Biochemist: The target is ArcR, a putative HTH-type transcriptional regulator from Halobacteria: MTTDRTRDGVKTTERSFELVEHIQRRDGATLAELVSEFGLAKSTVYKHLSTLESHGYLEKEGEQYHVGLKFHHHGEYARLRKRGYRLAGRTVRDLAERTDEEADFVVENDGRTITVYESYHPKNSYREDLFATTSDLSHSGTYYHMHCTAAGKALLAELPDDRVEVVIERWGLPAHTENTITDRTALEDDLSLTRERGYAVAEEEYVDGLCAVGVAVSNPDGSPLGALGMSVPTYRRESEGLETEAAAVVIEAARDLETAIEADGGTGPRS

The starting binder is this nanobody, numbered sequentially along its chain: DVQLVESGGGLVQPGGSLRLSCAASESISSFKSLAWYRQGPGEQRELVAVIFEGNQAIYADSVKGRFTISRDNAKNMVYLLMSNLRPEDTAVYYCNRLNGEPWGQGTQVTVSS

This is the structural model for those sequences.
Amino acid sequence: MTTDRTRDGVKTTERSFELVEHIQRRDGATLAELVSEFGLAKSTVYKHLSTLESHGYLEKEGEQYHVGLKFHHHGEYARLRKRGYRLAGRTVRDLAERTDEEADFVVENDGRTITVYESYHPKNSYREDLFATTSDLSHSGTYYHMHCTAAGKALLAELPDDRVEVVIERWGLPAHTENTITDRTALEDDLSLTRERGYAVAEEEYVDGLCAVGVAVSNPDGSPLGALGMSVPTYRRESEGLETEAAAVVIEAARDLETAIEADGGTGPRS
Amino acid sequence: DVQLVESGGGLVQPGGSLRLSCAASESISSFKSLAWYRQGPGEQRELVAVIFEGNQAIYADSVKGRFTISRDNAKNMVYLLMSNLRPEDTAVYYCNRLNGEPWGQGTQVTVSS
Repeated sequence: MTTDRTRDGVKTTERSFELVEHIQRRDGATLAELVSEFGLAKSTVYKHLSTLESHGYLEKEGEQYHVGLKFHHHGEYARLRKRGYRLAGRTVRDLAERTDEEADFVVENDGRTITVYESYHPKNSYREDLFATTSDLSHSGTYYHMHCTAAGKALLAELPDDRVEVVIERWGLPAHTENTITDRTALEDDLSLTRERGYAVAEEEYVDGLCAVGVAVSNPDGSPLGALGMSVPTYRRESEGLETEAAAVVIEAARDLETAIEADGGTGPRS
Repeated sequence: DVQLVESGGGLVQPGGSLRLSCAASESISSFKSLAWYRQGPGEQRELVAVIFEGNQAIYADSVKGRFTISRDNAKNMVYLLMSNLRPEDTAVYYCNRLNGEPWGQGTQVTVSS
């Protein structure tokens, strides 16, 4: 983990997060491995690890440190604290049941989307290979670049141009497939079409064989809350009107969710 | 129960126009979406156009730019204006709520030279 971060952050705090993220990526790590990889004194690494462990953010199993369940405690609070997020969970489940397709709700965070809710057909185990992380068996809590997913593009289409520029400067437009939009002008054209028609389309732009539609969900004040996405395998694309049918269902779900949020006075915290 | 009855189909030459009508037995102002579908010979029923509560509309690619869906809440009517018709538009056309049931009898559109 060697990054040149010229930030005004707290170095020890950043180091602790870097260790946690590295431990997650490796699916566990020993003290010796972390010392070697971070190039820090053993006592310094040990102090970080023991502090994180004492608060429940890491667990030690034999000689390996693993990410601890305290993060789950915080994560559950985070995704339940807004009523709009809670209502979105119900909407995602209903979408998946209606269509026999995979559906999700994502939220913009730091220029990427994070999946807050997902609902998969009983064949969810067949989808692990599509997201290519062996340590992540659930797609909830996964980050995605915004330019290569339908839900992400639906949210980008709601952002001002200068905000879209910040996203591109921070994260780039990395290619995931030969169909990924990697050109700034091409992306802007796609976002313009998205705004015009009211939904985004991703045709095998994140992973081969997967097409999706995405629709932004707004707070009552017009600001974006998140986006609903619905994916279909490419083989179903051969039917005329499949994109339009998927988009129609997701638009209706998004509008129903917005109505439910407005009727309940918005996305206020739990009391 | 809301009854939805389609009409306005017929025989038309390629390049011609038709307007389909869908009459509802009660108010449609509370419907979140209303749609036209079509089913050609030996084919599955497919979505052609949808109109949503705020009069936003979306269209299948095969009809985009040629068909226009509209609604008249005061008359409890949904319309499909079809122009520049092609032989492949030949189908029975149905009106319904998005993914609604039951289906009406539909109205036949035949595009033939």

How does it sit?

Structural biologist: All structures and outcomes here are predictions, with no experiments behind them. The nanobody lies along a target helix. Its CDR2 residues F52 and I58 rest on target A248 and I251, and L98 in CDR3 covers target A248, V249 and E252. In CDR1, K32 forms a salt bridge with target D256, and S33 hydrogen-bonds to target E252. Framework L47 leans against target T244 and E245.

Biochemist: What does the binder substitution I58L do?

Structural biologist: It scores about level with the start, which remains the reference, our best design so far. Leucine keeps isoleucine's contacts with target Y199, A247, A248 and I251 but loses T244, while binder D61 approaches the like-charged target E240. Either hydrophobic shape seems to fit.

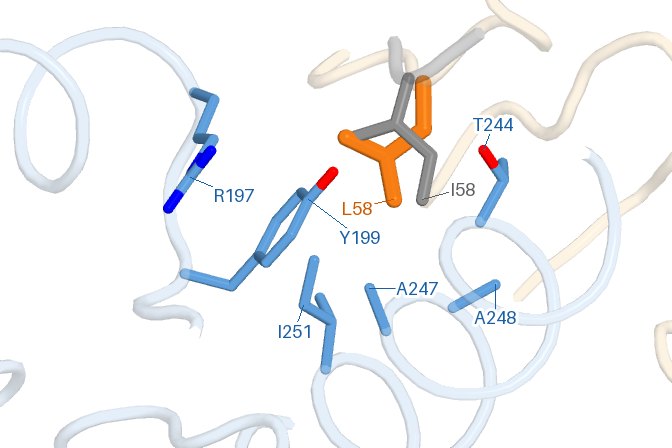
Binder I58L, with the old side chain gray, the new one orange, and target residues including Y199, A248 and I251 blue. Dashes in these pictures mark polar contacts in a single prediction; the text follows the consensus of the predictions, so the two can differ.

Biochemist: And F52V, in the same loop?

Structural biologist: It is predicted to destabilize the complex greatly. Phenylalanine lies against target A248 and I251, whereas the variant cannot be placed reliably. Valine is probably too small to cover that surface.

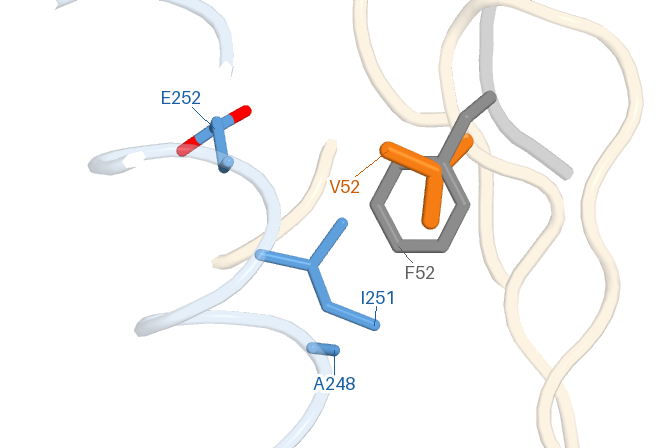
F52V beside target A248, I251 and E252.

Biochemist: How about F52S/Q56T/N99D?

Structural biologist: The predicted effect is strongly negative, with no dependable binding position. Binder Q56 only grazes the target around I251 and R255, as N99 does at target R98 and V249. Losing the F52 ring is a plausible cause, though the trial doesn't isolate it.

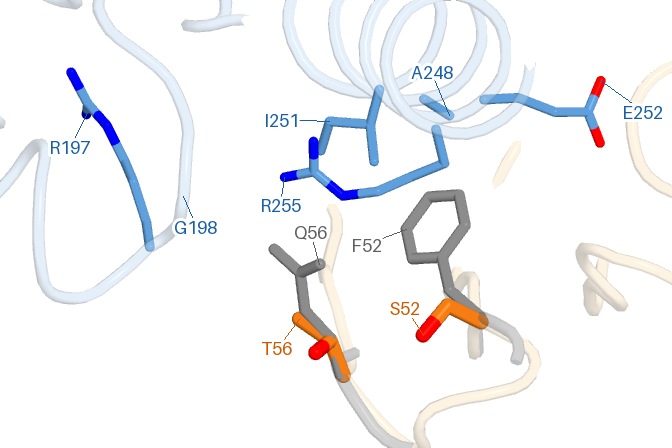
Q56T and F52S, laid onto the reference pose near target A248, I251 and R255.

Biochemist: What happens with S33L/V50I/I58N?

Structural biologist: It scores far below the reference, and its placement is uncertain. Leucine cannot reproduce serine's side-chain hydrogen bond to target E252, and asparagine brings a polar group to the patch around target Y199. V50I adds bulk where CDR2 just brushes target A248. Any of these might contribute.

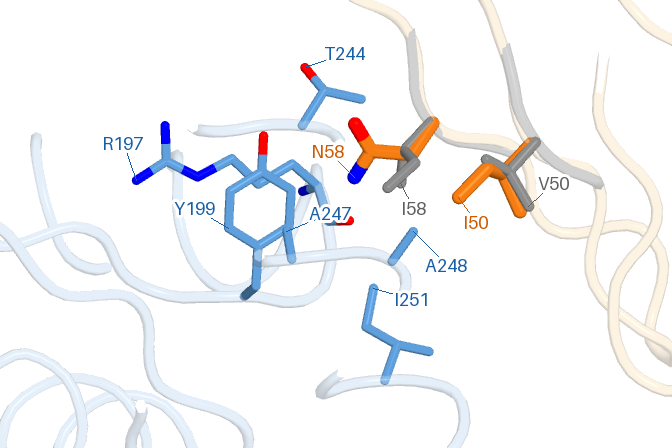
I58N and V50I, overlaid on the reference pose near target Y199, T244 and A248.

Biochemist: And Y59D/L98P/N99R?

Structural biologist: That is computed to be highly unfavorable, and no trustworthy arrangement emerges. Proline removes the leucine covering target A248, V249 and E252 and may distort CDR3. The other substitutions put charges at glancing contacts, aspartate near target T244 and arginine near target R98. Their effects cannot be separated.

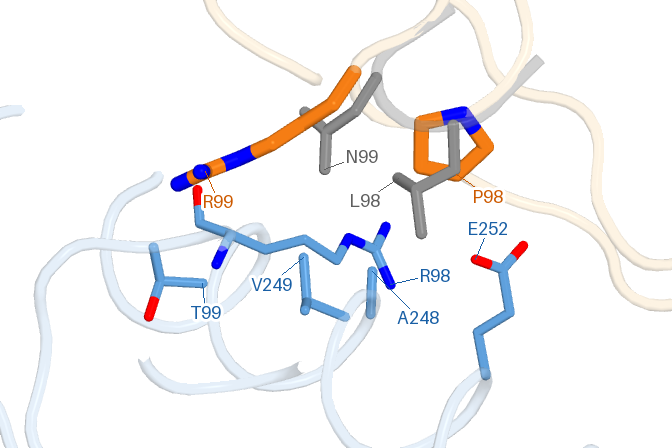
N99R and L98P, laid onto the reference pose beside target R98, V249 and E252.

Biochemist: What does F52N/I58V/N99Y give?

Structural biologist: It scores below the reference. It removes the ring next to target I251, shortens the side chain facing target Y199, and adds a ring near target V249. Without a reliable pose, contacts cannot explain why the setback is milder than with F52V.

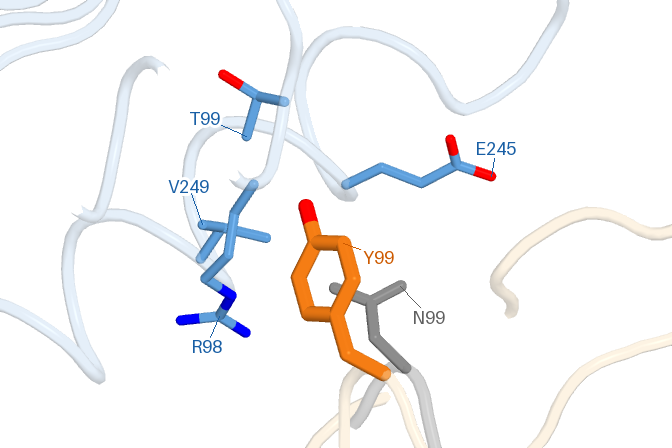
N99Y, overlaid on the reference pose near target R98, T99, E245 and V249.

Biochemist: What about F52L alone?

Structural biologist: The predicted effect is large and negative, leaving the binding geometry unresolved. Leucine is hydrophobic too, so the surface at target A248 and I251 seems to need something more, perhaps a broad, flat ring.

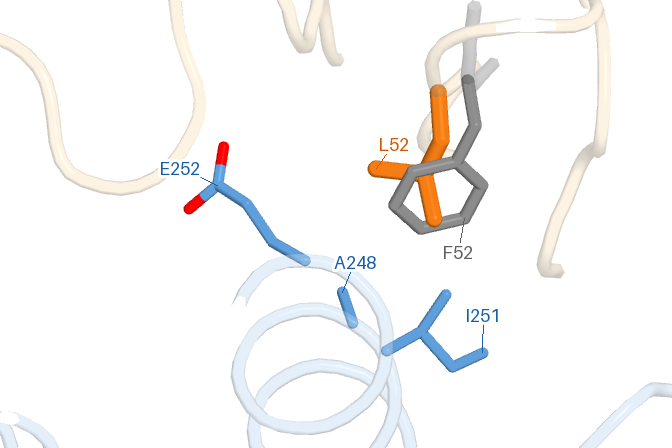
F52L next to target A248, I251 and E252.

Biochemist: How does S33K/F52I/Q56T fare?

Structural biologist: It is predicted to destabilize the complex severely. Lysine could in principle pair with target E252, but no credible pose supports that. It may be too long for serine's place, and this variant also lacks the ring against target A248 and I251, so the cause is ambiguous.

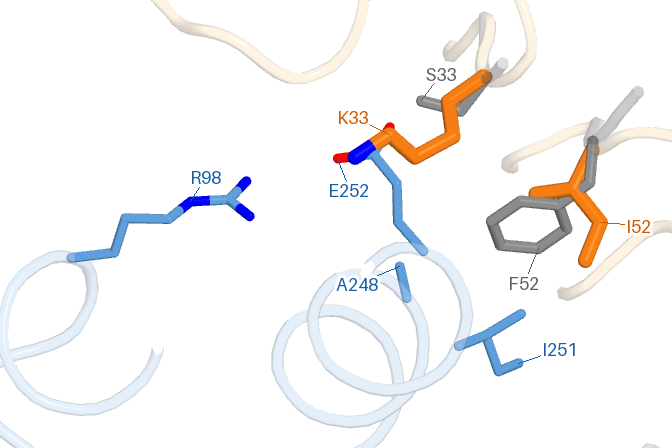
S33K and F52I, laid onto the reference pose near target A248, I251 and E252.

Biochemist: And F52Y?

Structural biologist: It is computed to be unfavorable, though less so than valine or leucine there. Its placement is also doubtful. Keeping the ring may preserve some fit against target A248 and I251, while the added hydroxyl may be hard to accommodate.

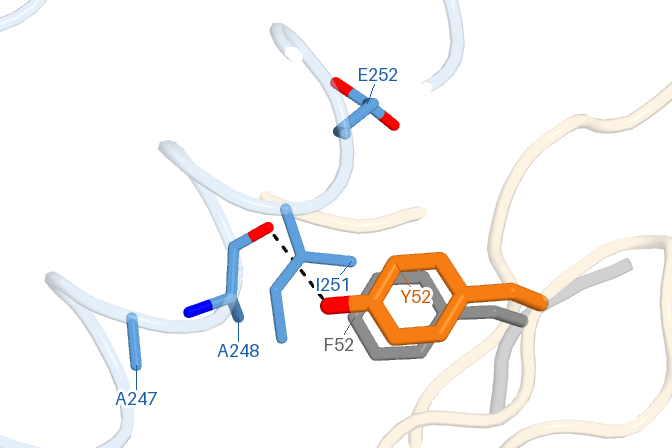
F52Y beside target A247, A248, I251 and E252.

Biochemist: What does Q56M change?

Structural biologist: The predicted effect is about neutral, so it isn't kept. Glutamine skims target R197, G198, I251 and R255, while methionine settles against G198 and I251. That closer contact apparently brings no net benefit.

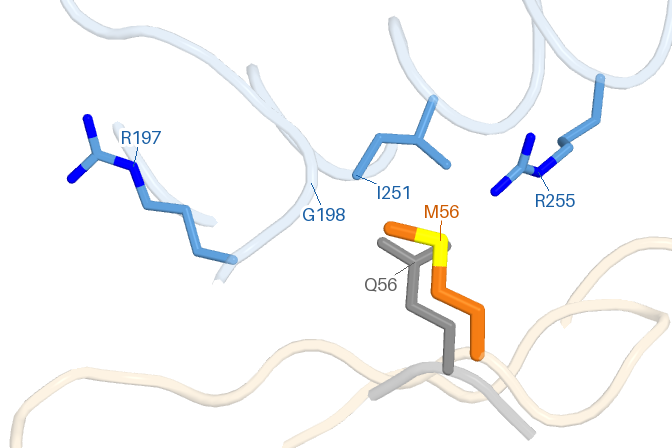
Q56M among target R197, G198, I251 and R255.

Biochemist: And S33T/Y59M/L98M?

Structural biologist: It scores far below the reference and has no well-defined pose. Threonine's extra methyl might disturb the hydrogen bond to target E252, and flexible methionine might cover target A248 and V249 less snugly than leucine. Binder Y59 only brushes target T244, but its replacement could matter too.

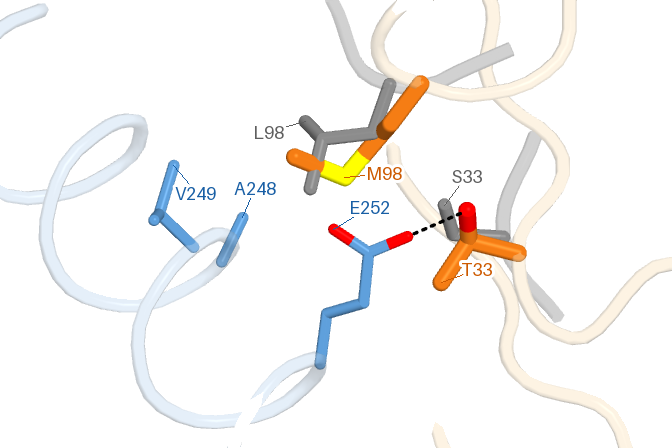
L98M and S33T near target A248, V249 and E252.

Biochemist: What about N99W in CDR3?

Structural biologist: It scores roughly even with the reference, which stays. Where asparagine makes little contact, tryptophan lies against target T99, E245, A246 and V249. The binder shifts, gaining hydrogen bonds from its framework Y37 to target E245 and from its L98 backbone to target R98. However, binder I58 leaves target Y199, A247 and I251, so gains and losses may cancel.

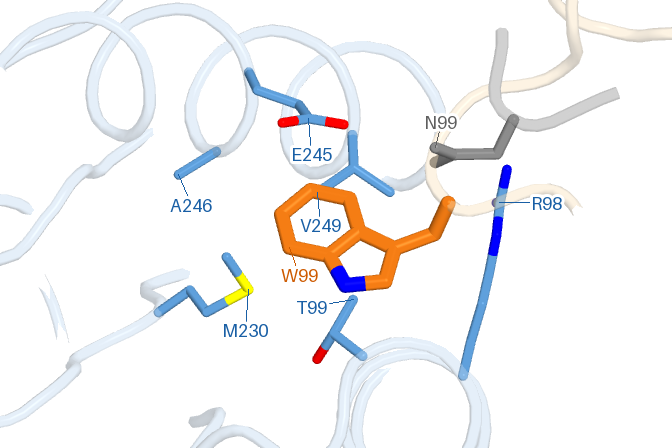
N99W with target T99, E245, A246 and V249.

Biochemist: What comes of K32R/I58L/N99I?

Structural biologist: It is predicted to stabilize the complex greatly and becomes the reference. Arginine keeps lysine's salt bridge to target D256, lies along target E252 and R255, and hydrogen-bonds to target T259. Binder L58 retains target Y199, A247 and A248 but loses T244 and I251, and binder I99 sits more firmly on target V249. The hydrogen bonds from binder Y37 and L98 appear here too. Since I58L alone is neutral, the gain probably involves the other substitutions, but neither is isolated.

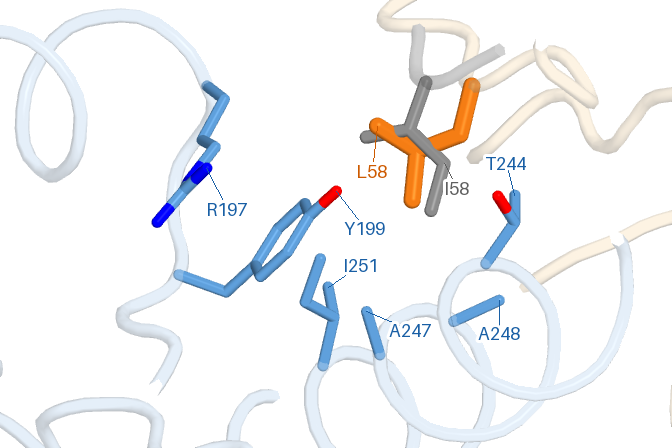
I58L near target Y199, A247, A248 and I251.

Biochemist: From that reference, what does L58N do?

Structural biologist: It is computed to be very unfavorable, and the binder's position becomes uncertain. Leucine covers target Y199, A247 and A248, a largely nonpolar patch that probably offers an amide little in return for shedding water.

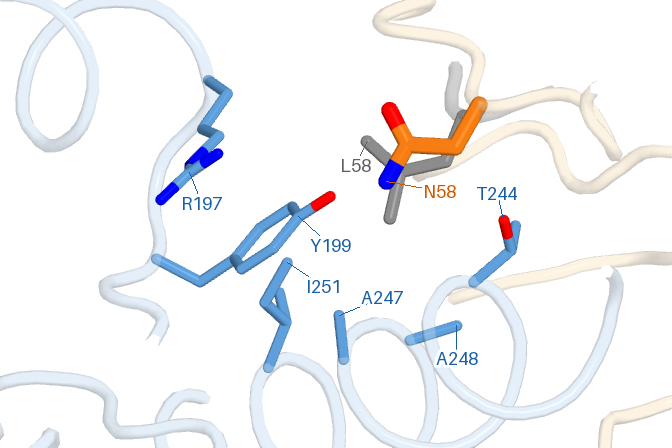
L58N facing target Y199, A247 and A248.

Biochemist: And R32H?

Structural biologist: The predicted effect is negative, so arginine stays. Histidine still touches target D256 and hydrogen-bonds to it, but loses the salt bridge and the contacts with target E252, R255 and T259. Both reach and positive charge seem useful here.

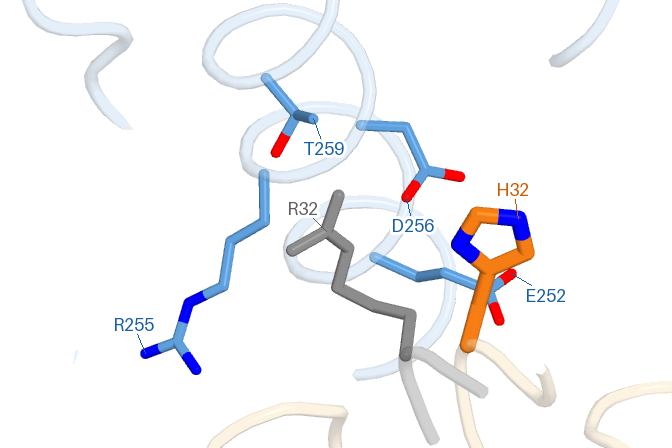
R32H beside target E252, R255, D256 and T259.

Biochemist: What about G54D in CDR2?

Structural biologist: It scores above the reference and is carried forward. Glycine has no consistent contact, whereas aspartate forms a salt bridge with target R255, and neighboring binder E53 now does so too. Charge complementarity is the likely reason.

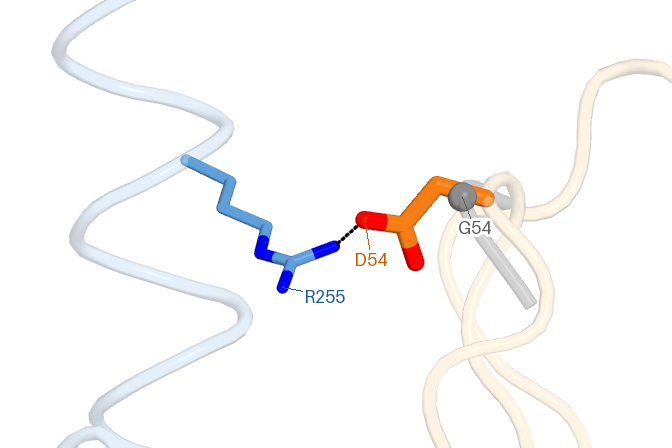
G54D with target R255.

Biochemist: Which design is best overall?

Structural biologist: The one carrying K32R/G54D/I58L/N99I, which scores far above the start and has a confidently predicted interface: DVQLVESGGGLVQPGGSLRLSCAASESISSFRSLAWYRQGPGEQRELVAVIFEDNQALYADSVKGRFTISRDNAKNMVYLLMSNLRPEDTAVYYCNRLIGEPWGQGTQVTVSS

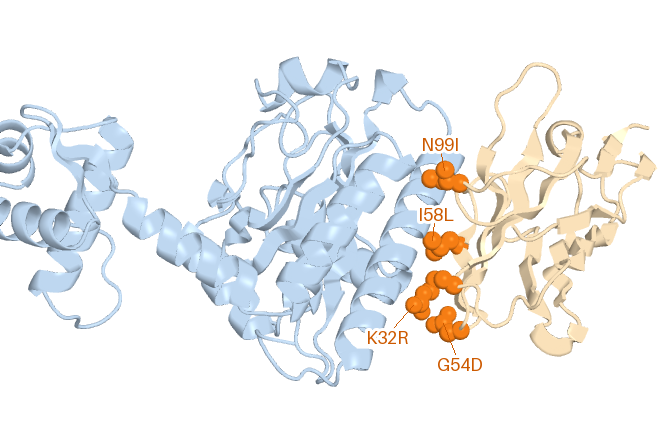
The whole final complex, with the target pale blue, the binder pale orange, and the side chains of K32R/G54D/I58L/N99I as orange spheres.

Biochemist: So what does this target want from a binder?

Structural biologist: The predictions favor a hydrophobic center with charged edges. In the center, binder F52 covers target A248 and I251, leucine or isoleucine at binder position 58 meets target Y199, and binder L98 and I99 cover target V249. At the edges, they favor arginine at binder position 32 for target D256 and acidic residues at 53 and 54 for target R255. Binder S33 and Y37 add hydrogen bonds to target E252 and E245, respectively.

They argue against replacing F52, even with tyrosine, and against asparagine at 58 or histidine at 32. Keeping S33 and L98 looks prudent, although those change only in combinations. Extra bulk alone, as methionine at 56 or tryptophan at 99, brings no predicted gain.